# Nanobody mutants against the chaperone NapD

The target was the chaperone NapD from Psychromonas: MKEEELHVSSLIVHVKSEQILDLTNSIKTMPRAELVTVTEHGKAIVIIEAANQRQIMECIDQINDIDGVVHTSLVYHEFEKSTQNNSEEIQ

The starting nanobody, numbered sequentially rather than by an antibody scheme, was: QVQLVETGGGLVQTGGSLRLSCKASGRPFNIISWGWFRQAPGKERDFVAKIIVAFSRLTYADSVKGRFTISRDNASNMVYLLMNNLKPEDTAVYYCAALVVLFEDGDIEGIDDYWGQGTQVTVSS

Modelled complex:
């Protein structure tokens, strides 16, 4: 049996107010991402779960490419292996 | 401010069971994840169990798999830890933790983590 990693990242996503629905629908098509909440002011919290850091970054790039997304900020990142957990806060 | 308060700790015999509870309350927030941790005297704080709400992902430390069960009640902002078949080595202060989205004036302010004060679990021979 191989040891596996699970990386979890929390993002703040800034989207133009008129494209909040488009963001929501786009996130639903992304298997590694879930929308936690979004406000009428165009801020959203998205959580990404992937096997490694590269997949996290690929998902962030996909989110950045969604029409209407202005900016994303990685706020929190952690990973764990099958026998241990690590938590890490990213500024 | 968000506050986490643990209850349900105590003294129990080897092989016994306890159920810990933790309630989050305070300023407006949404829960991203819940965690249980423990710290035995003279040791570092160890991970016990975690749940990531959006993915419904449950994770356990190897030392507690099959004996402990984490669960939550979203409506009440509660997380639980059911501890069965307790052993003396489970003796520790158990801490509840949560990663949350904070809101101010109806908008997202940020993400932060909060910890409870801890509850003592003592397992006697």
């Amino acid at each position: 049996m191989k040891e596996e990693e699970l990386h979890v990242s929390s993002l703040i996503v800034h989207v133009k107010s008129e494209q909040i629905l488009d963001l929501t629908n786009s996130i639903k098509t992304m298997p590694r991402a879930e929308l936690v909440t979004v406000t009428e002011h165009g801020k959203a919290i998205v959580i990404i779960e992937a096997a490694n850091q590269r997949q996290i970054m690929e998902c962030i790039d996909q989110i950045n490419d969604i029409d209407g997304v202005v900016h994303t900020s990685l706020v929190y990142h952690e990973f764990e292996k099958s026998t241990q957990n690590n938590s890490e806060e990213i500024q | 401010q968000v506050q986490l308060v643990e209850t349900g700790g105590g003294l129990v015999q080897t092989g016994g069971s306890l159920r810990l509870s933790c309630k989050a309350s305070g300023r407006p927030f949404n829960i991203i994840s819940w965690g249980w941790f423990r710290q035995a005297p003279g040791k570092e704080r160890d991970f016990v169990a975690k749940i990531i709400v959006a993915f419904s992902r449950l994770t356990y430390a190897d030392s507690v798999k099959g004996r402990f069960t984490i669960s939550r009640d979203n409506a009440s902002n509660m997380v639980y830890l059911l501890m069965n078949n307790l052993k003396p080595e489970d003796t520790a202060v158990y801490y509840c933790a949560a990663l949350v989205v904070l809101f101010e004036d109806g908008d997202i302010e940020g993400i932060d983590d909060y910890w409870g004060q801890g509850t003592q679990v003592t397992v006697s021979s």

All structures and outcomes described here were predicted by computer, and none was measured.

## CDR3 and CDR1 along the target's strands

The first mutant carried D113Q in the binder's CDR3, where the aspartate had no lasting contact with the target. It came out ahead of the starting design in the prediction. Q113 formed a hydrogen bond with target Y76, and the binder gained contacts with target E49 and E80. A neutral amide probably suited this acidic surface better than a carboxylate. This mutant became the baseline, the running best on which further swaps were made.

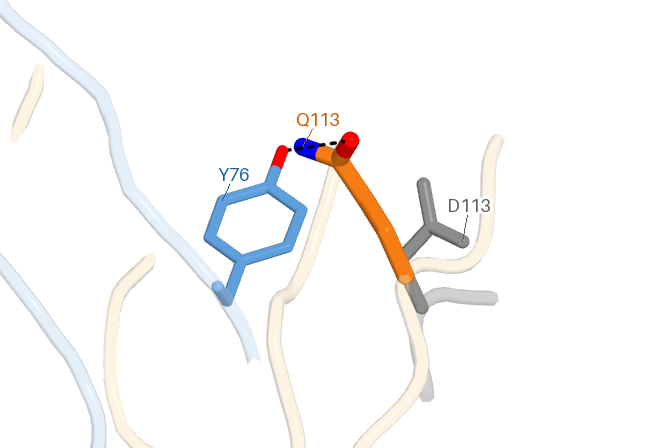
D113Q beside target Y76, with the old side chain in gray, the new one in orange and the target in blue. Throughout, dashed lines are the polar contacts of just the one model drawn; a bond that most other predictions lack is treated as absent in the text.

The next mutant paired S33N in CDR1 with I108A in CDR3. Binder S33 had only grazed target E78, while I108 had rested against target T37, T39, K43, A44 and I45. The pair was expected to be a far weaker binder than the baseline. N33 gained a hydrogen bond to E78, but A108 retained only its contact and backbone hydrogen bond with K43. Lost packing was the likely cost, although neither swap was tested alone.

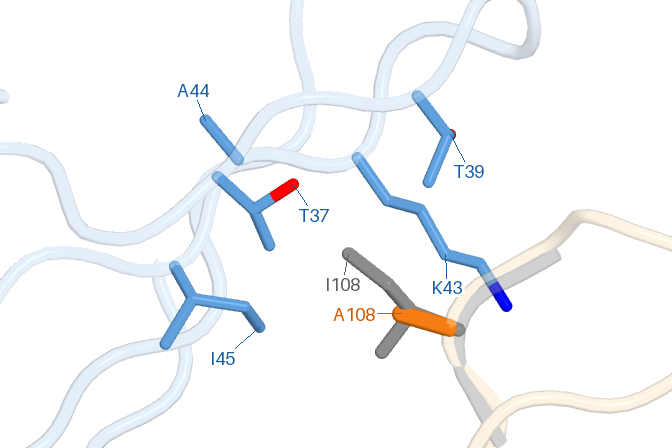
I108A with target T37, T39, K43, A44 and I45.

I108L exchanged the same isoleucine, with its packing and its backbone hydrogen bond to target K43, for an isomer. The prediction put it far behind. Leucine touched target K43 and I45 but lost T37, T39, A44 and the hydrogen bond. Since size and hydrophobicity were nearly unchanged, the site apparently depended on isoleucine's shape, which branches closer to the backbone.

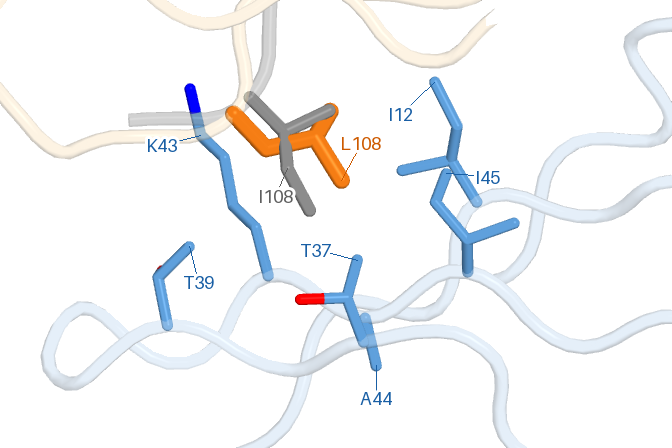
I108L with target I12, T37, T39 and K43 to I45.

S33R lengthened the binder serine that lay just within reach of target E78. This mutant came out about level with the baseline and was not kept. Arginine made a salt bridge with E78 and a hydrogen bond with target Y76. Elsewhere, the binder gained a contact with target I47 but lost those with T37 and I48, which may have offset the new polar bonds.

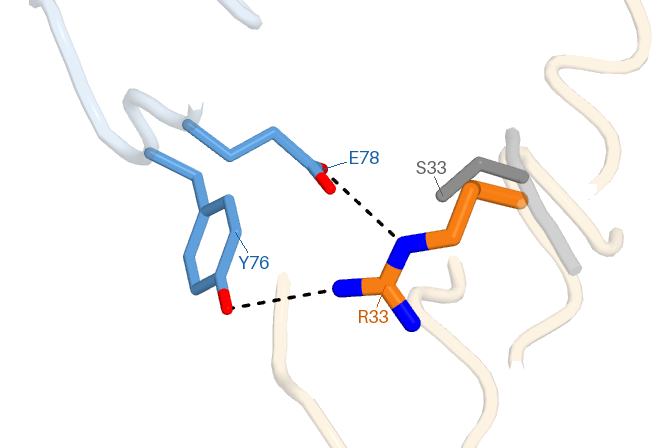
S33R with target Y76 and E78.

S33R was then combined with I32L, at a CDR1 isoleucine that had only skimmed target S10, I45 and I47. Together they were expected to make a stronger binder. R33 bonded as before, and L32 settled against target V36, I45 and I47. Because S33R alone had made little difference, the gain pointed to leucine, at least alongside R33. Its more distant branch probably reached this hydrophobic patch better. Both swaps entered the baseline.

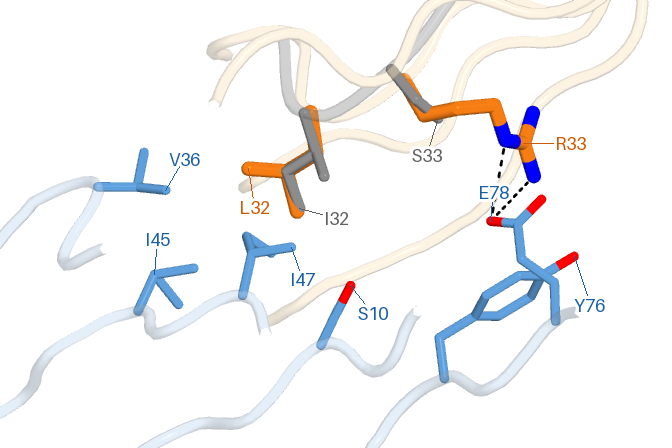
I32L and S33R with target S10, V36, I45, I47, Y76 and E78.

## CDR2 and the target's glutamates

K50R and F55P were made together in CDR2. Binder K50 had formed salt bridges with target E78 and E80, and F55 had lain across target R32, A33, E34, I47 and E49. The mutant fell far behind in the prediction. R50 bridged only to E78, P55 touched only E34, and the nanobody shifted on the target. Proline could not cover the area of an aromatic ring and may have distorted the loop, but either swap could have contributed.

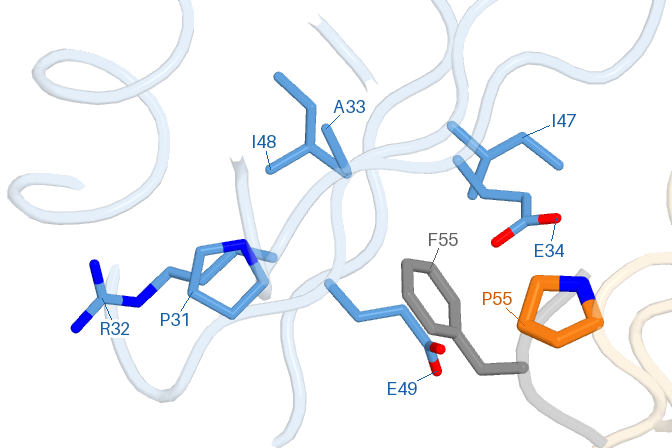
F55P with target P31 to E34 and I47 to E49.

F55D changed only the phenylalanine spanning that patch. A far weaker binder was predicted. The aspartate sat near the negative charges of target E34 and E49, the binding position moved, and binder A54 lost contact with target E34 and I47. Loss of the ring's packing, compounded by charge repulsion, was the likely explanation.

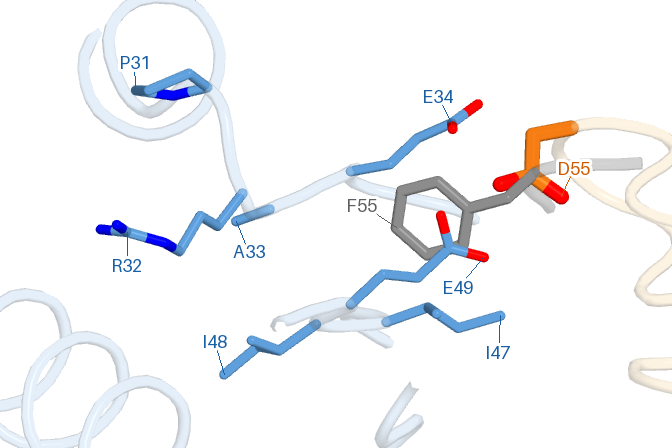
F55D with target P31 to E34 and I47 to E49.

I52R placed a positive charge where the binder's isoleucine had leaned on target V8. The prediction was essentially unchanged, and the baseline kept I52. Arginine preserved the V8 contact and added a salt bridge to target E49, but the nanobody shifted, gaining some contacts and losing others. As with S33R alone, an extra salt bridge seemed to be balanced by changes elsewhere.

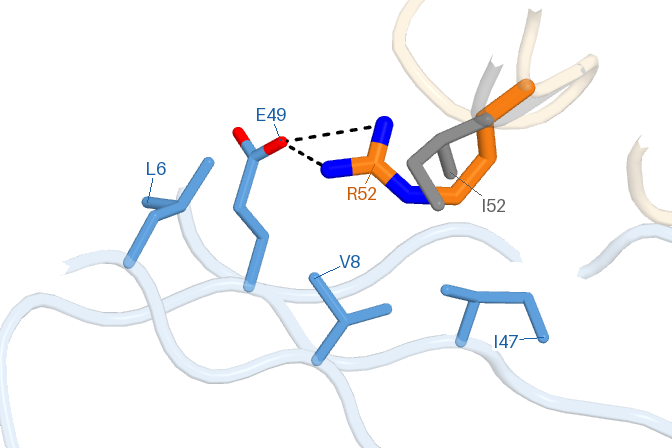
I52R with target L6, V8, I47 and E49.

## Hydrophobic side chains in CDR2 and CDR3

Another mutant joined L58S in CDR2 to I111G in CDR3. Binder L58 had touched target I90 and made a backbone hydrogen bond to N86, while I111 had nestled among target S10, I12, I45 and V75. This combination came out far behind the baseline. S58 held no stable contact, G111 scarcely reached V75, and the nanobody moved. Removing hydrophobic bulk probably loosened the fit, though the effects of the two swaps could not be separated.

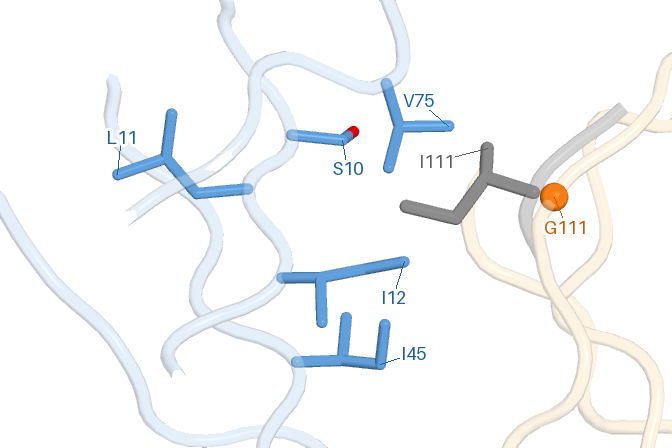
I111G with target S10, L11, I12, I45 and V75.

L99Y introduced an aromatic ring where the CDR3 leucine had met target Y76. It was expected to bind far more weakly. Tyrosine still touched Y76, but the nanobody was displaced: binder F47 and K50 lost their packing against target E80, and binder I111 left target S10. The larger, stiffer side chain may have fitted only at the expense of these other contacts.

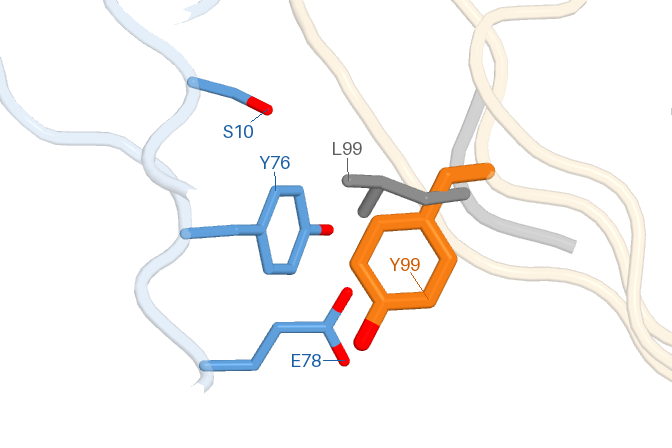
L99Y with target S10, Y76 and E78.

V101M extended a CDR3 valine that had rested on target I45. In the prediction, this mutant trailed the baseline. Methionine kept I45 and also reached target V36 and T37, while binder K65 lost a hydrogen bond to target T83. These contacts did not clearly explain the result.

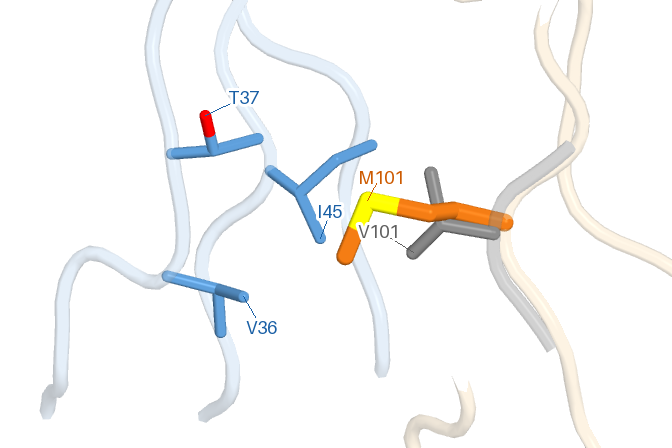
V101M with target V36, T37 and I45.

## Polar contacts and their neighbors

R57T shortened a CDR2 arginine that had touched target L6 and formed a salt bridge with target E49. The mutant came out ahead in the prediction. Threonine kept L6 and both packed against and hydrogen-bonded to E49, although binder K65 lost contact with target T83. A compact side chain may have served this spot with less loss of flexibility on binding. R57T was carried into the baseline.

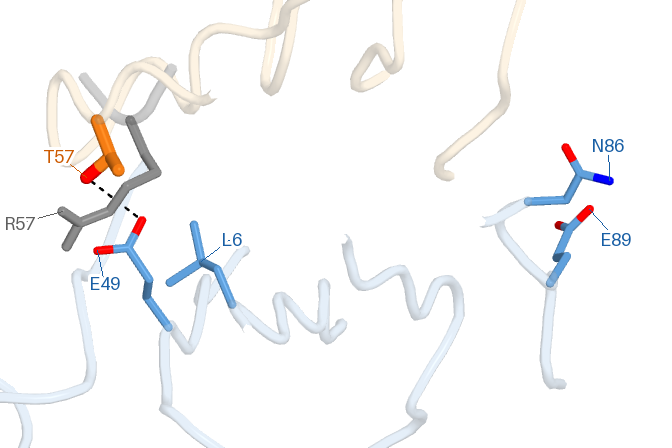
R57T with target L6, E49, N86 and E89.

K50R was next paired with D107N in CDR3. Binder K50 had bridged target E78 and E80, and D107 had hydrogen-bonded to target T39 while touching H41. The result was expected to be a weaker binder. N107 preserved the aspartate's contacts, whereas R50 still touched E80 but formed a salt bridge only with E78. The missing bridge was a plausible cause, though removing the charge at binder position 107 could also have mattered.

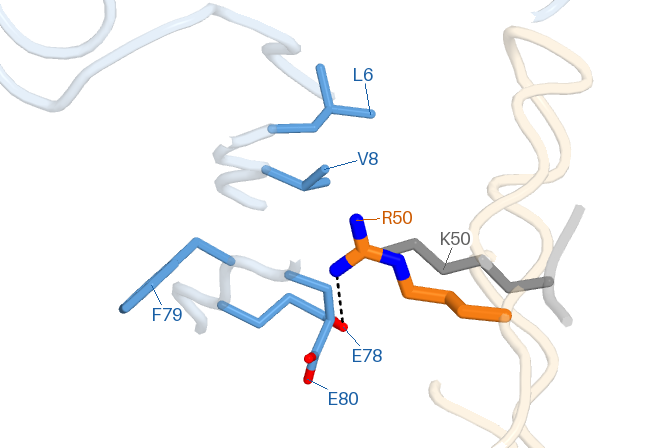
K50R with target L6, V8, E78, F79 and E80.

F55W and Q113S changed the binder ring lying over target R32 to E34, I47 and E49, together with the glutamine bonded to target Y76. The prediction placed this mutant far behind. W55 reached target I48 but left R32, S113 made no lasting contact, and binder T57 lost its hydrogen bond to E49. The bulkier ring may have disturbed its neighbors, and serine was probably too short to reach Y76, but neither effect was isolated.

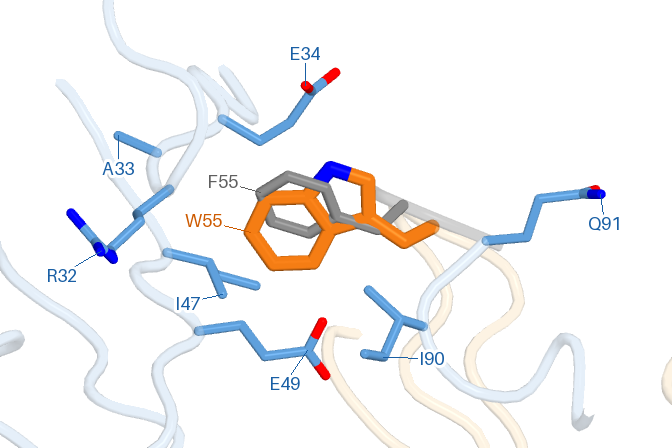
F55W with target R32 to E34, I47, E49, I90 and Q91.

K50H replaced only the lysine bridging target E78 and E80. Weaker binding was predicted. Histidine stayed against E80 but formed neither salt bridge, and binder R33, A54 and T59 lost some packing. Being shorter and mostly uncharged at neutral pH, it was probably a poor partner for the glutamates.

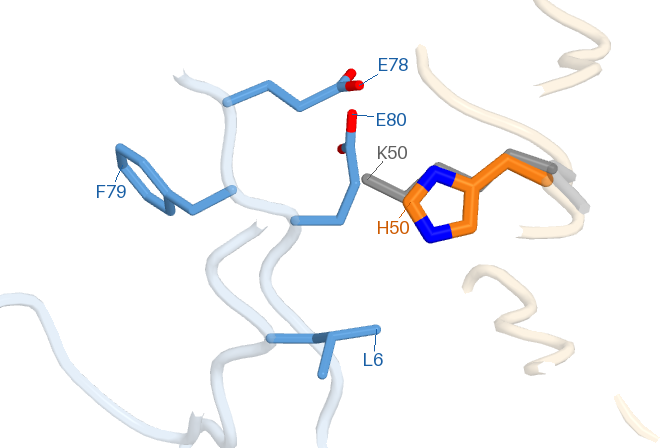
K50H with target L6, E78, F79 and E80.

I108R put a long, charged side chain in place of the CDR3 isoleucine seated against target T39, K43, A44 and I45. It came out far behind the baseline. The prediction could not place this nanobody reliably, so no new contacts could be assigned. Arginine plausibly fitted badly in a shape-sensitive site beside a target lysine.

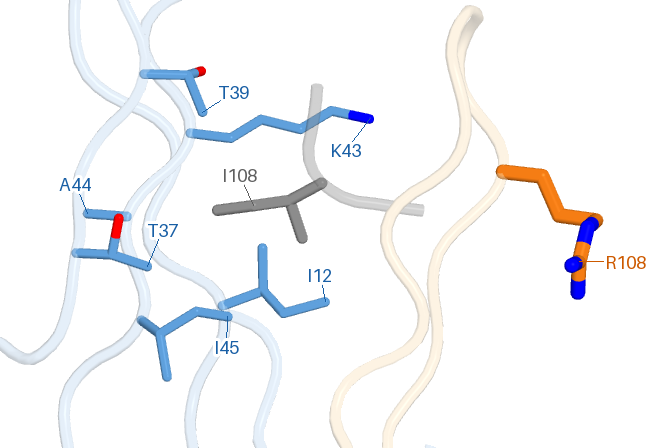
I108R laid onto the baseline's pose, with target I12, T37, T39 and K43 to I45.

## The interface as a whole

The best design carried I32L, S33R, R57T and D113Q. It came out far ahead of the starting nanobody, and its interface was predicted with confidence.

Its sequence was: QVQLVETGGGLVQTGGSLRLSCKASGRPFNILRWGWFRQAPGKERDFVAKIIVAFSTLTYADSVKGRFTISRDNASNMVYLLMNNLKPEDTAVYYCAALVVLFEDGDIEGIDQYWGQGTQVTVSS

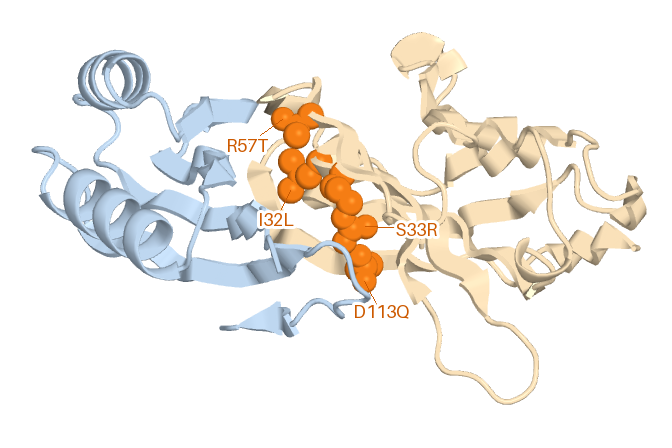
The final complex, with the target in pale blue, the binder in pale orange and the changed side chains as orange spheres.

The predictions favored closely fitted aliphatic side chains around target I45: leucine at binder position 32, valine at 101 and isoleucine at 108, where even leucine was a poor substitute. Binder I111 belonged to the same cluster, though it was changed only in a pair. Leucine was preferred to tyrosine at binder position 99, against target Y76, and phenylalanine remained the best residue tried at 55, between target E34 and I47.

Around this core, the predictions favored a lysine at binder position 50 bridging target E78 and E80, a threonine at 57 bonded to target E49, and a glutamine at 113 bonded to target Y76. Arginine at binder position 33 paired with target E78 but brought no clear gain alone. The changes to avoid, by these predictions, were a negative charge near target E34 and E49, stripping or enlarging the well-fitted hydrophobic side chains, and giving up the salt bridges of binder K50.